# Shaping a nanobody against a UTRA domain

The target is a UTRA domain-containing protein from Bacillales.

Target sequence: MRLLKLLQIYEVDGITPKHRSERFDFDEIQGQTFREMNPTEVGSPMILSGIHRYIPFKTTRVQAIDQDGLDFRVLTRNTIYHFEVYTDRKAT

Starting nanobody, numbered sequentially rather than by an antibody scheme: ELQLVESGGGLVQAGGSLTVSCAASGSGFSKLNHGWSRQAPGKERELVAEITIRGGTNYADTVKGRFTISRDNAKNTLYLQMNSLKPEDTAMYYCAASNNADFDEGTFYYWGQGTQVTVSG

Co-folded model of the target and the binder:
Amino acid sequence: MRLLKLLQIYEVDGITPKHRSERFDFDEIQGQTFREMNPTEVGSPMILSGIHRYIPFKTTRVQAIDQDGLDFRVLTRNTIYHFEVYTDRKAT
Amino acid sequence: ELQLVESGGGLVQAGGSLTVSCAASGSGFSKLNHGWSRQAPGKERELVAEITIRGGTNYADTVKGRFTISRDNAKNTLYLQMNSLKPEDTAMYYCAASNNADFDEGTFYYWGQGTQVTVSG
């Protein structure tokens, strides 16, 4: 099981920061840490649970994934999410 | 866990009015988009009305001007006021909610069991 800290949220241009919208408050989730509920895979939605929230956070279908060390970037239909990855293996 | 329970359905004459309600239990009601969908026998479920976390409302063209969605965050309750009812409005009405991140308008994750509305001519 891994944890993802949401560092930044972009429009699909990869440059413009994405902020609160009519249906979702992206500003409330930026900087928070999420539990990855299922492996994130192209072709499926990304499903996350915040450490302070138990309601699932679900994206549109993942179109692309790029991982470079601890940097994990996920492109969905409308959004690019940039995470820092943590692995909770030391909890054993 | 969010639970949604509809009530207020029933039999009503064409041209009449009815209010259906949806009680939510669990946390986060005010942080969700809410809506009403309906399904008539042999038809696909269709969105009727939506109210977003920011209070914006959207309606299907077939009900615009006749139906009003509202919510009371203090009571964790969603309402649909239905006026000028027609036989074509006969359907099972479902309460719905979502915490959409970049989802299409009207996409919902949580659903109630439904309340039947029957409009007779």

Every structure and binding outcome here comes from prediction, and none from measurement.

## The contacts around target E22, R23 and F24

Step 1 makes the binder edits T52->H and N99->M. T52 in CDR2 hydrogen-bonds to target E22, while N99 in CDR3 touches target I55 and hydrogen-bonds to the P56 backbone. For binding, the pair is predicted to be harmful. The variant cannot be placed reliably on the target, perhaps because both small polar side chains are gone.

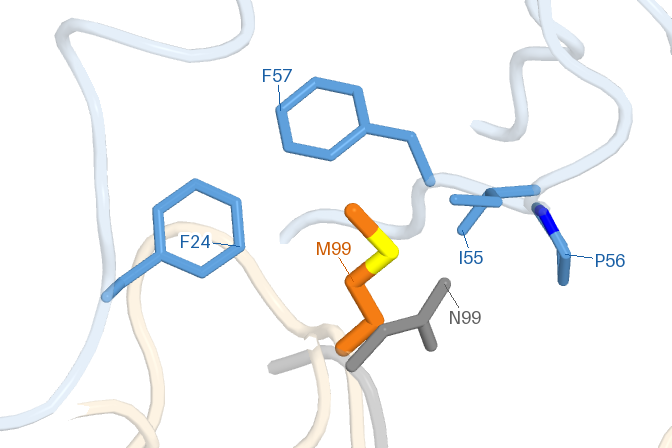
N99->M, with the old side chain in gray, the new one in orange, and target F24, I55, P56 and F57 in blue. The close-ups each come from a single predicted structure, whose polar contacts are dashed; only those that persist from model to model count as bonds in the text.

Step 2 combines K31->L, I53->Q and A101->I. K31 forms a salt bridge with target E28, I53 rests against target R23 and F24, and A101 against target F24 and F57. The predicted consequence for complex formation is little change, so the starting design stays. I101 reaches target T59 and Y81, and Q53 hydrogen-bonds to the target D25 backbone. Losing the salt bridge and binder N33's hold on target R23 may offset these additions.

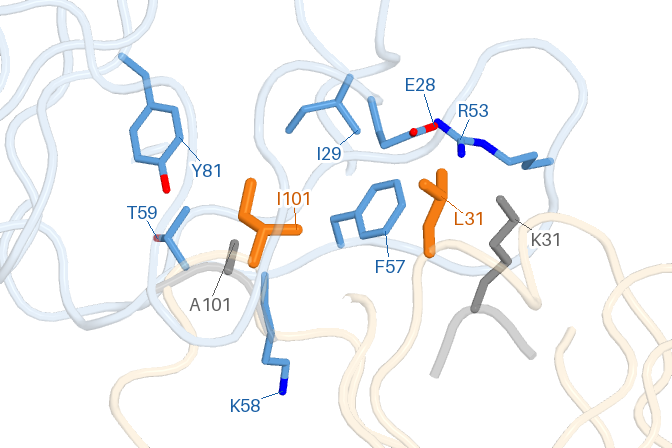
A101->I and K31->L near target E28, F57, T59 and Y81.

Step 3 tries K31->D, I53->V and N99->H, at positions touching target E28, F24 and I55, respectively. The computed call is worse, and no dependable complex emerges. One plausible contributor is that D31 faces target E28 with a like charge.

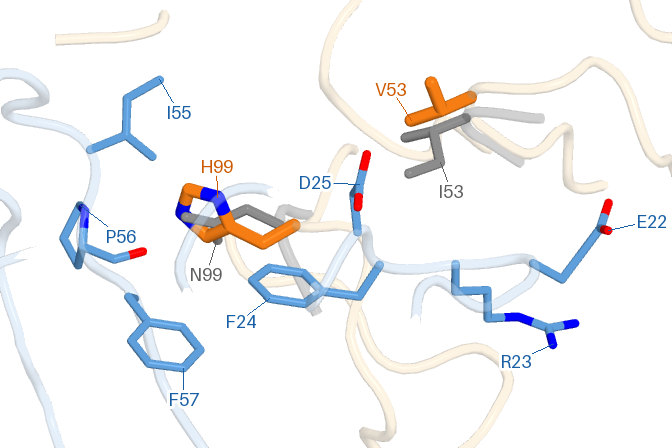
N99->H and I53->V, laid onto the earlier pose, near target R23, F24, I55 and P56.

Step 4 pairs R54->Y with D102->S. R54 lies against target E22, close to the like charge of R20, and D102 hydrogen-bonds to target T60, T76, N78, T79 and Y81. One would expect this variant to bind more weakly than the best design so far. Its placement is uncertain, but serine is probably too short to sustain the aspartate's network.

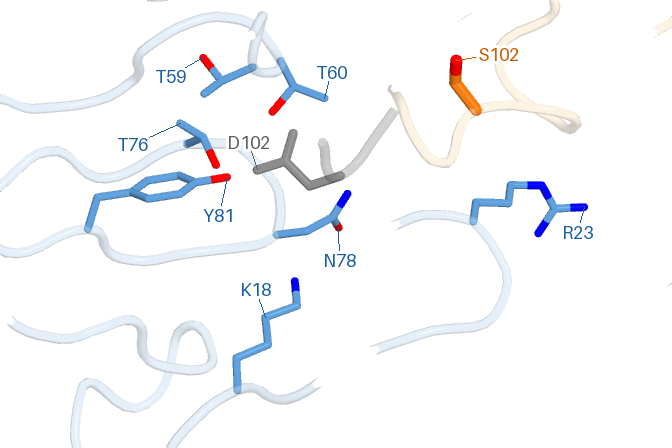
D102->S, laid onto the earlier pose, among target T60, T76, N78 and Y81.

Step 5 makes K31->N and G56->Y. K31 pairs with target E28, and the G56 backbone hydrogen-bonds to target E22. For binding, the edits are predicted to be harmful. No clear binding mode results. Asparagine cannot keep the salt bridge, and tyrosine may disfavor a backbone shape open to glycine.

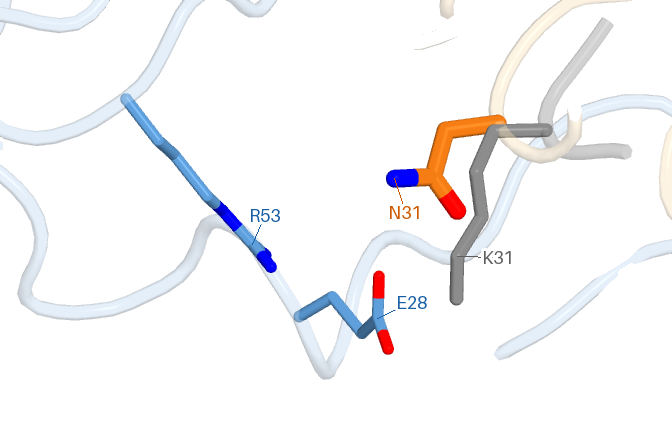
K31->N beside target E28 and R53.

Step 6 introduces I53->D, D104->Y and E105->Y. I53 covers target R23 and F24, while D104 and E105 form salt bridges with target R77 and R23, respectively. The computed call is worse. The new contacts are unresolved, though giving up both charge pairing and a nonpolar contact could account for the decline.

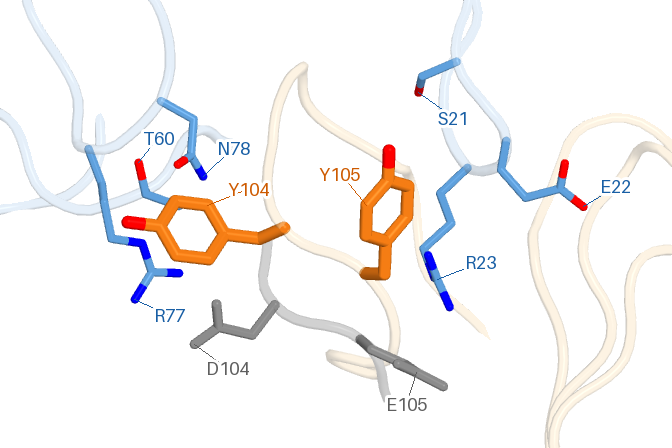
D104->Y and E105->Y, laid onto the earlier pose, near target R23 and R77.

Step 7 combines N33->D, I53->S and F103->D. N33 hydrogen-bonds to the target R23 backbone, I53 meets target R23 and F24, and F103 lies along target K58, T59 and T60. One would expect weaker binding than with the best design so far. The variant finds no convincing position, possibly because small polar groups replace substantial nonpolar surface.

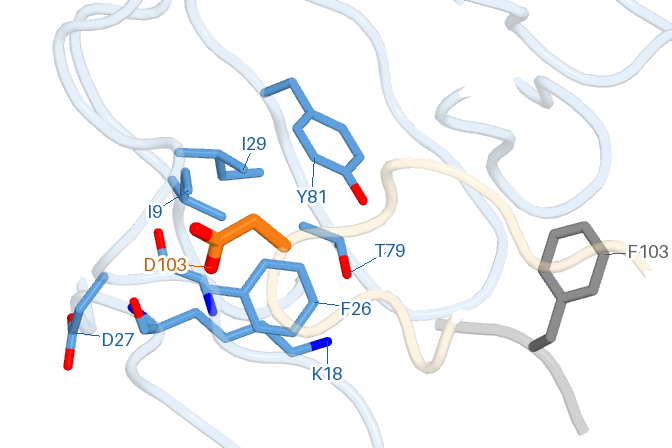
F103->D, laid onto the earlier pose, with target K18, F26, T79 and Y81.

Step 8 makes N33->W, R54->M and E105->K. N33 and E105 both engage target R23, and R54 touches target E22. For binding, the set is predicted to be harmful. With no trustworthy complex to inspect, crowding by tryptophan and charge reversal near target R23 are both candidate causes.

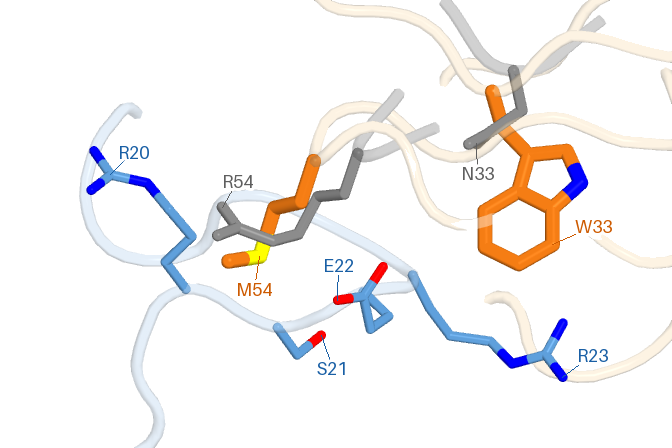
R54->M and N33->W beside target R20, S21, E22 and R23.

Step 9 tries N33->Y, G56->R and N100->M. N33 and G56 hydrogen-bond to target R23 and E22, respectively, whereas N100 only grazes target R23 and F24. The predicted consequence is harm to binding. The arrangement is uncertain, but positions 33 and 56 may lack room for large side chains.

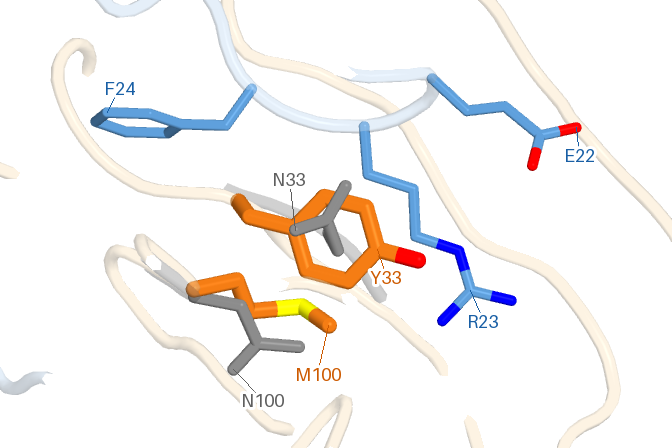
N100->M and N33->Y near target E22, R23 and F24.

## CDR3, CDR2 and the surface around target F24 and F57

Step 10 pairs N99->R with G106->A. N99 touches target I55 and hydrogen-bonds to the P56 backbone, while G106 has no lasting target contact. The predicted consequence for complex formation is a large gain, and both edits are carried forward.

R99 lies against target F24, I55 and F57, forms a salt bridge with E28 and hydrogen-bonds to the I55 backbone. Its own backbone pairs with that of target K58. A106 only brushes target R23. Elsewhere, binder R54 gains hydrogen bonds to the target backbone at S21 and F24, and binder D104 loses its salt bridge with target R77.

Arginine plausibly suits this site because its long stem can cover nonpolar residues while its tip reaches an acid. However, alanine may also restrain the loop and help seat its backbone, so neither edit can take sole credit.

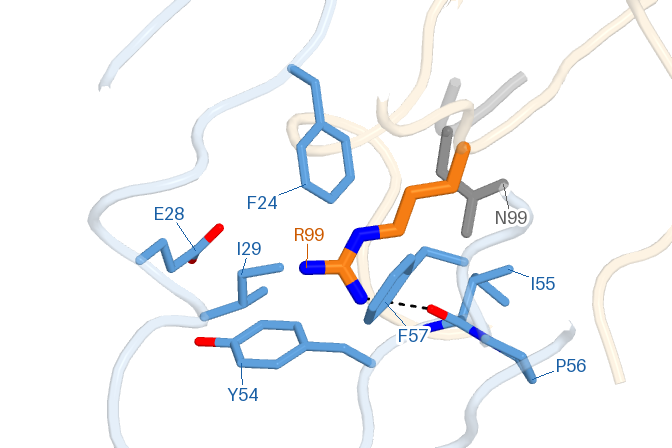
N99->R among target F24, E28, I55 and F57.

Step 11 makes I53->Y, N100->H and Y109->S. I53 contacts target R23 and F24, N100 skims target R23, F24 and K58, and Y109 leans on target K58. The computed call is better, and all three edits join the best design so far.

Y53 spreads along target E22 through D25 and hydrogen-bonds to the S21 backbone, while binder R54 gives up its recently gained hydrogen bonds. H100 settles against target K58, which S109 now scarcely reaches. Tyrosine's broad ring and polar tip may suit this stretch, and histidine may stand in for Y109, but their contributions cannot be separated.

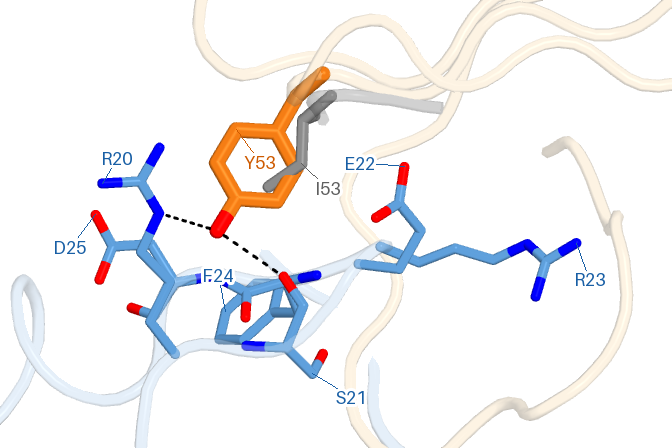
I53->Y along target R20 through D25.

Step 12 combines A101->W and F103->H. A101 sits against target F24, F26 and F57 and pairs its backbone with that of K58. F103 covers target T59 and T60. One would expect this variant to bind far more weakly than the best design so far. It has no reliable placement, and a likely explanation is that tryptophan overfills the space among the target's aromatic rings.

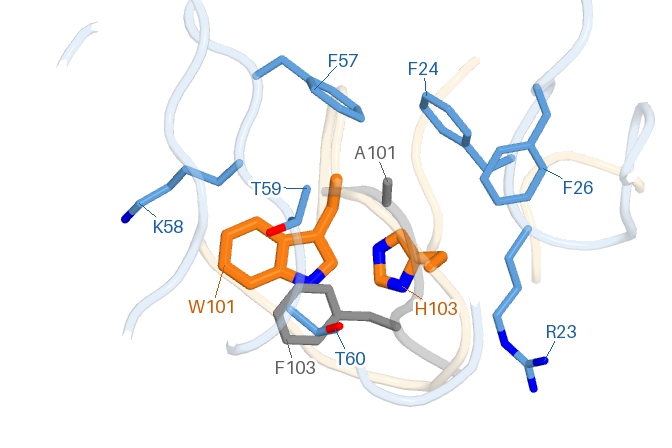
A101->W and F103->H near target F24, F26, F57, T59 and T60.

Step 13 tries N33->D, R54->G and R99->L. N33 holds the target R23 backbone, R54 touches target R20 and E22, and R99 reaches across target F24, I55 and F57 to E28. For binding, the set is predicted to be very harmful, and the complex is left undefined. Aspartate cannot donate a side-chain hydrogen bond as asparagine can, glycine removes a side chain, and leucine has no polar group. Any of these may matter.

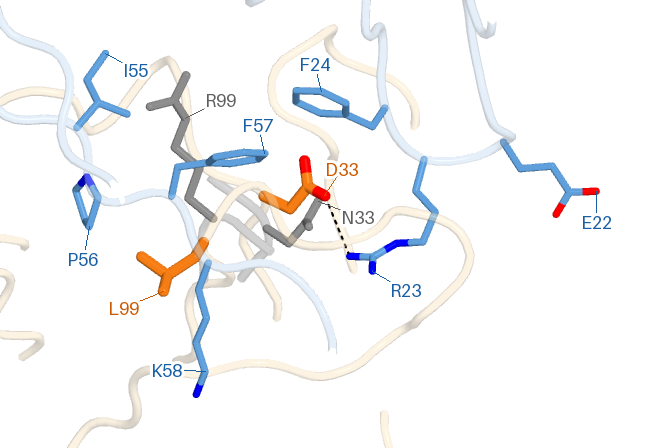
R99->L and N33->D with target R23, F24, I55 and F57.

Step 14 makes N58->Y and R99->N. N58 only brushes target R23, whereas R99 has its salt bridge with target E28 and its broad nonpolar contacts. The predicted consequence for complex formation is essentially no difference, and neither edit is kept.

Y58 makes only glancing contact. N99 hydrogen-bonds to the target backbone at I55 and P56, touches P56 and F57, and retains the backbone pairing with target K58. Arginine therefore appears dispensable in this setting, and the seating of the loop may matter more than the salt bridge.

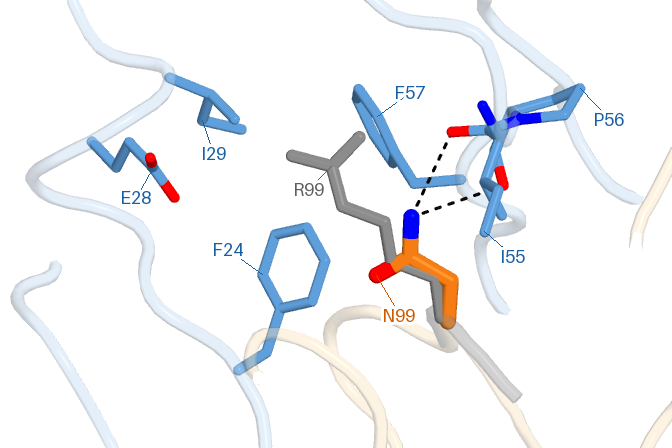
R99->N beside target E28, I55, P56 and F57.

Step 15 introduces A101->S, D104->G and E105->D. A101 nestles among target F24, F26 and F57. In the best design so far, the D104 backbone hydrogen-bonds to target R23, and E105 pairs with target R77. The computed call is far worse.

The binder shifts on the target. S101 hydrogen-bonds to the target P56 backbone instead of meeting the aromatic rings, G104 makes little contact, and D105 forms salt bridges with target R61 and R77. Binder K31, L32 and T52 also lose close contacts. The charge pairs apparently cannot compensate for the poorer fit.

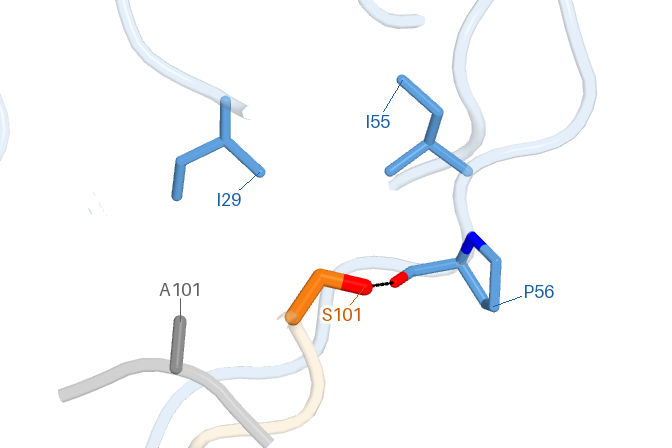
A101->S near target I29, I55 and P56, with the old binder laid onto the new pose.

## CDR1 and its neighboring loops

Step 16 pairs K31->Y with T52->P. K31 forms its salt bridge with target E28, and T52 hydrogen-bonds to both the side chain and backbone of target E22. One would expect much weaker binding than with the best design so far. No credible complex is obtained. Proline lacks threonine's hydroxyl and may distort CDR2, while tyrosine forfeits the charge pair.

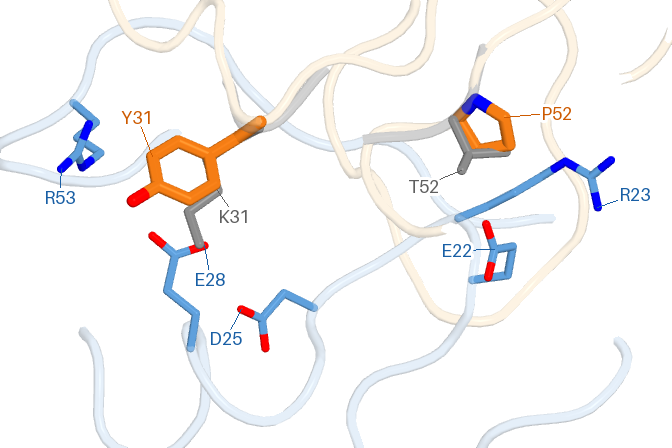
T52->P and K31->Y, laid onto the earlier pose, near target E22, R23 and E28.

Step 17 makes N33->Y and A101->N. N33 engages target R23, and A101 faces target F24, F26 and F57. For binding, the pair is predicted to be strongly harmful. The geometry is unresolved, but tyrosine may crowd target R23, and asparagine may be too polar for the aromatic patch.

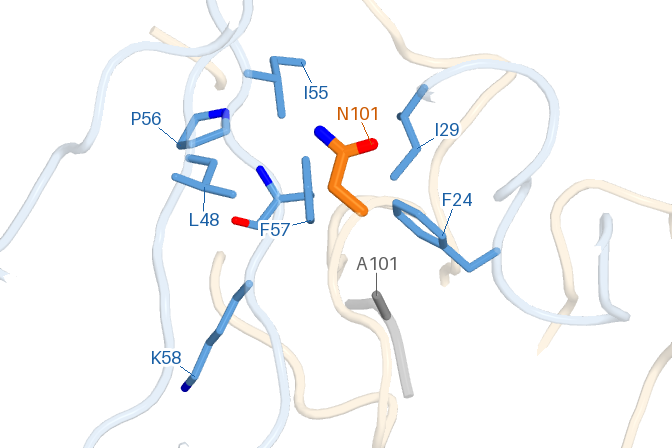
A101->N, laid onto the earlier pose, near target F24, I55, F57 and K58.

Step 18 combines S27->G, L32->F and D102->I. S27 skims target Y54 and I55, L32 rests on target I55, and D102 hydrogen-bonds to target T60, T76, N78, T79 and Y81. The predicted consequence for complex formation is a large loss, with no secure placement. Isoleucine cannot accept the aspartate's side-chain hydrogen bonds, a likely cause, although the CDR1 edits may contribute.

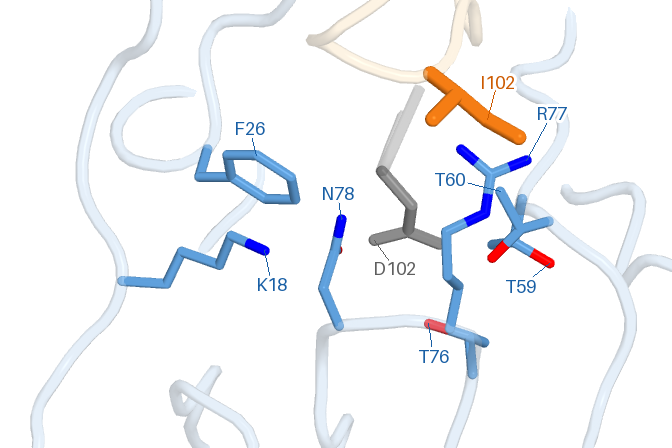
D102->I, laid onto the earlier pose, among target T59, T60, T76 and N78.

Step 19 tries G28->D and N33->W. G28 has no persistent target contact, while N33 lies against target R23 and hydrogen-bonds to its backbone. The computed call is far worse, and the new contacts cannot be assigned. Tryptophan may be too bulky here, though replacing glycine could also reshape CDR1.

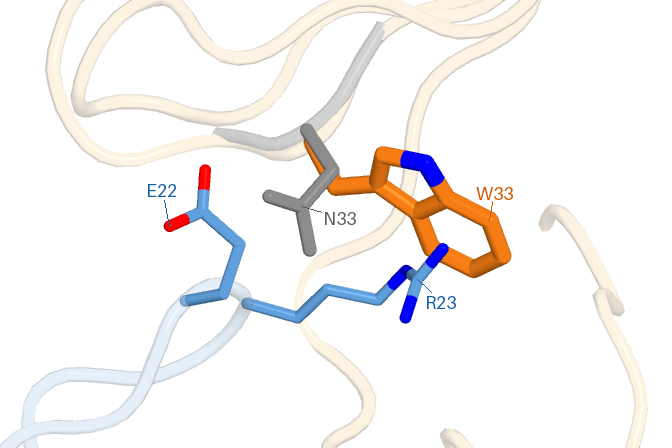
N33->W, laid onto the earlier pose, beside target E22 and R23.

## The whole interface

The best design overall comes from step 11. It carries I53->Y, N99->R, N100->H, G106->A and Y109->S, and is predicted to bind far better than the starting nanobody.

Its sequence: ELQLVESGGGLVQAGGSLTVSCAASGSGFSKLNHGWSRQAPGKERELVAEITYRGGTNYADTVKGRFTISRDNAKNTLYLQMNSLKPEDTAMYYCAASRHADFDEATFSYWGQGTQVTVSG

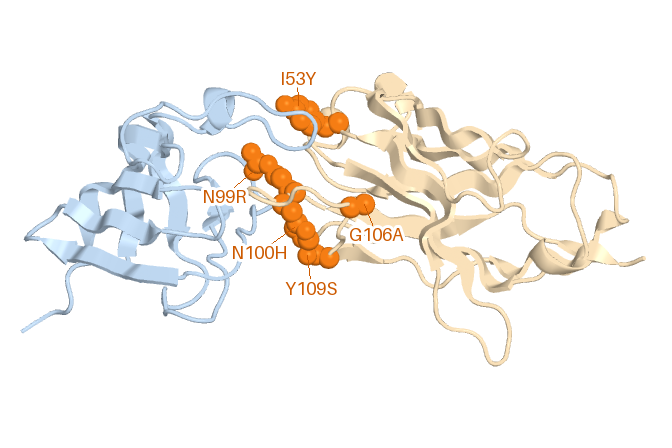
The final complex, with the target in pale blue, the binder in pale orange, and side chains that differ from the start as orange spheres.

The predictions favor a CDR3 whose backbone pairs with target K58 at binder positions 99 and 101. Position 99 accepts arginine or, in the improved setting with Y58, asparagine, both of which hydrogen-bond to the target backbone. Position 101 suits a modest nonpolar side chain against target F24 and F57: alanine, with isoleucine tolerated in one combination. Binder D102 supplies a carboxylate to the hydroxyls of target T60, T76, T79 and Y81, and binder F103 covers target T59 and T60.

Along target S21 through D25, the favored binder has small polar residues at 33 and 52, tyrosine at 53 and glycine at 56. Binder K31, E50 and E105 complement the charges of target E28, R23 and R77.

Because every step changes several residues, these preferences remain inferences. The predictions argue against aromatic residues or aspartate at 33, tryptophan or polar residues at 101, and replacing T52, G56 or D102.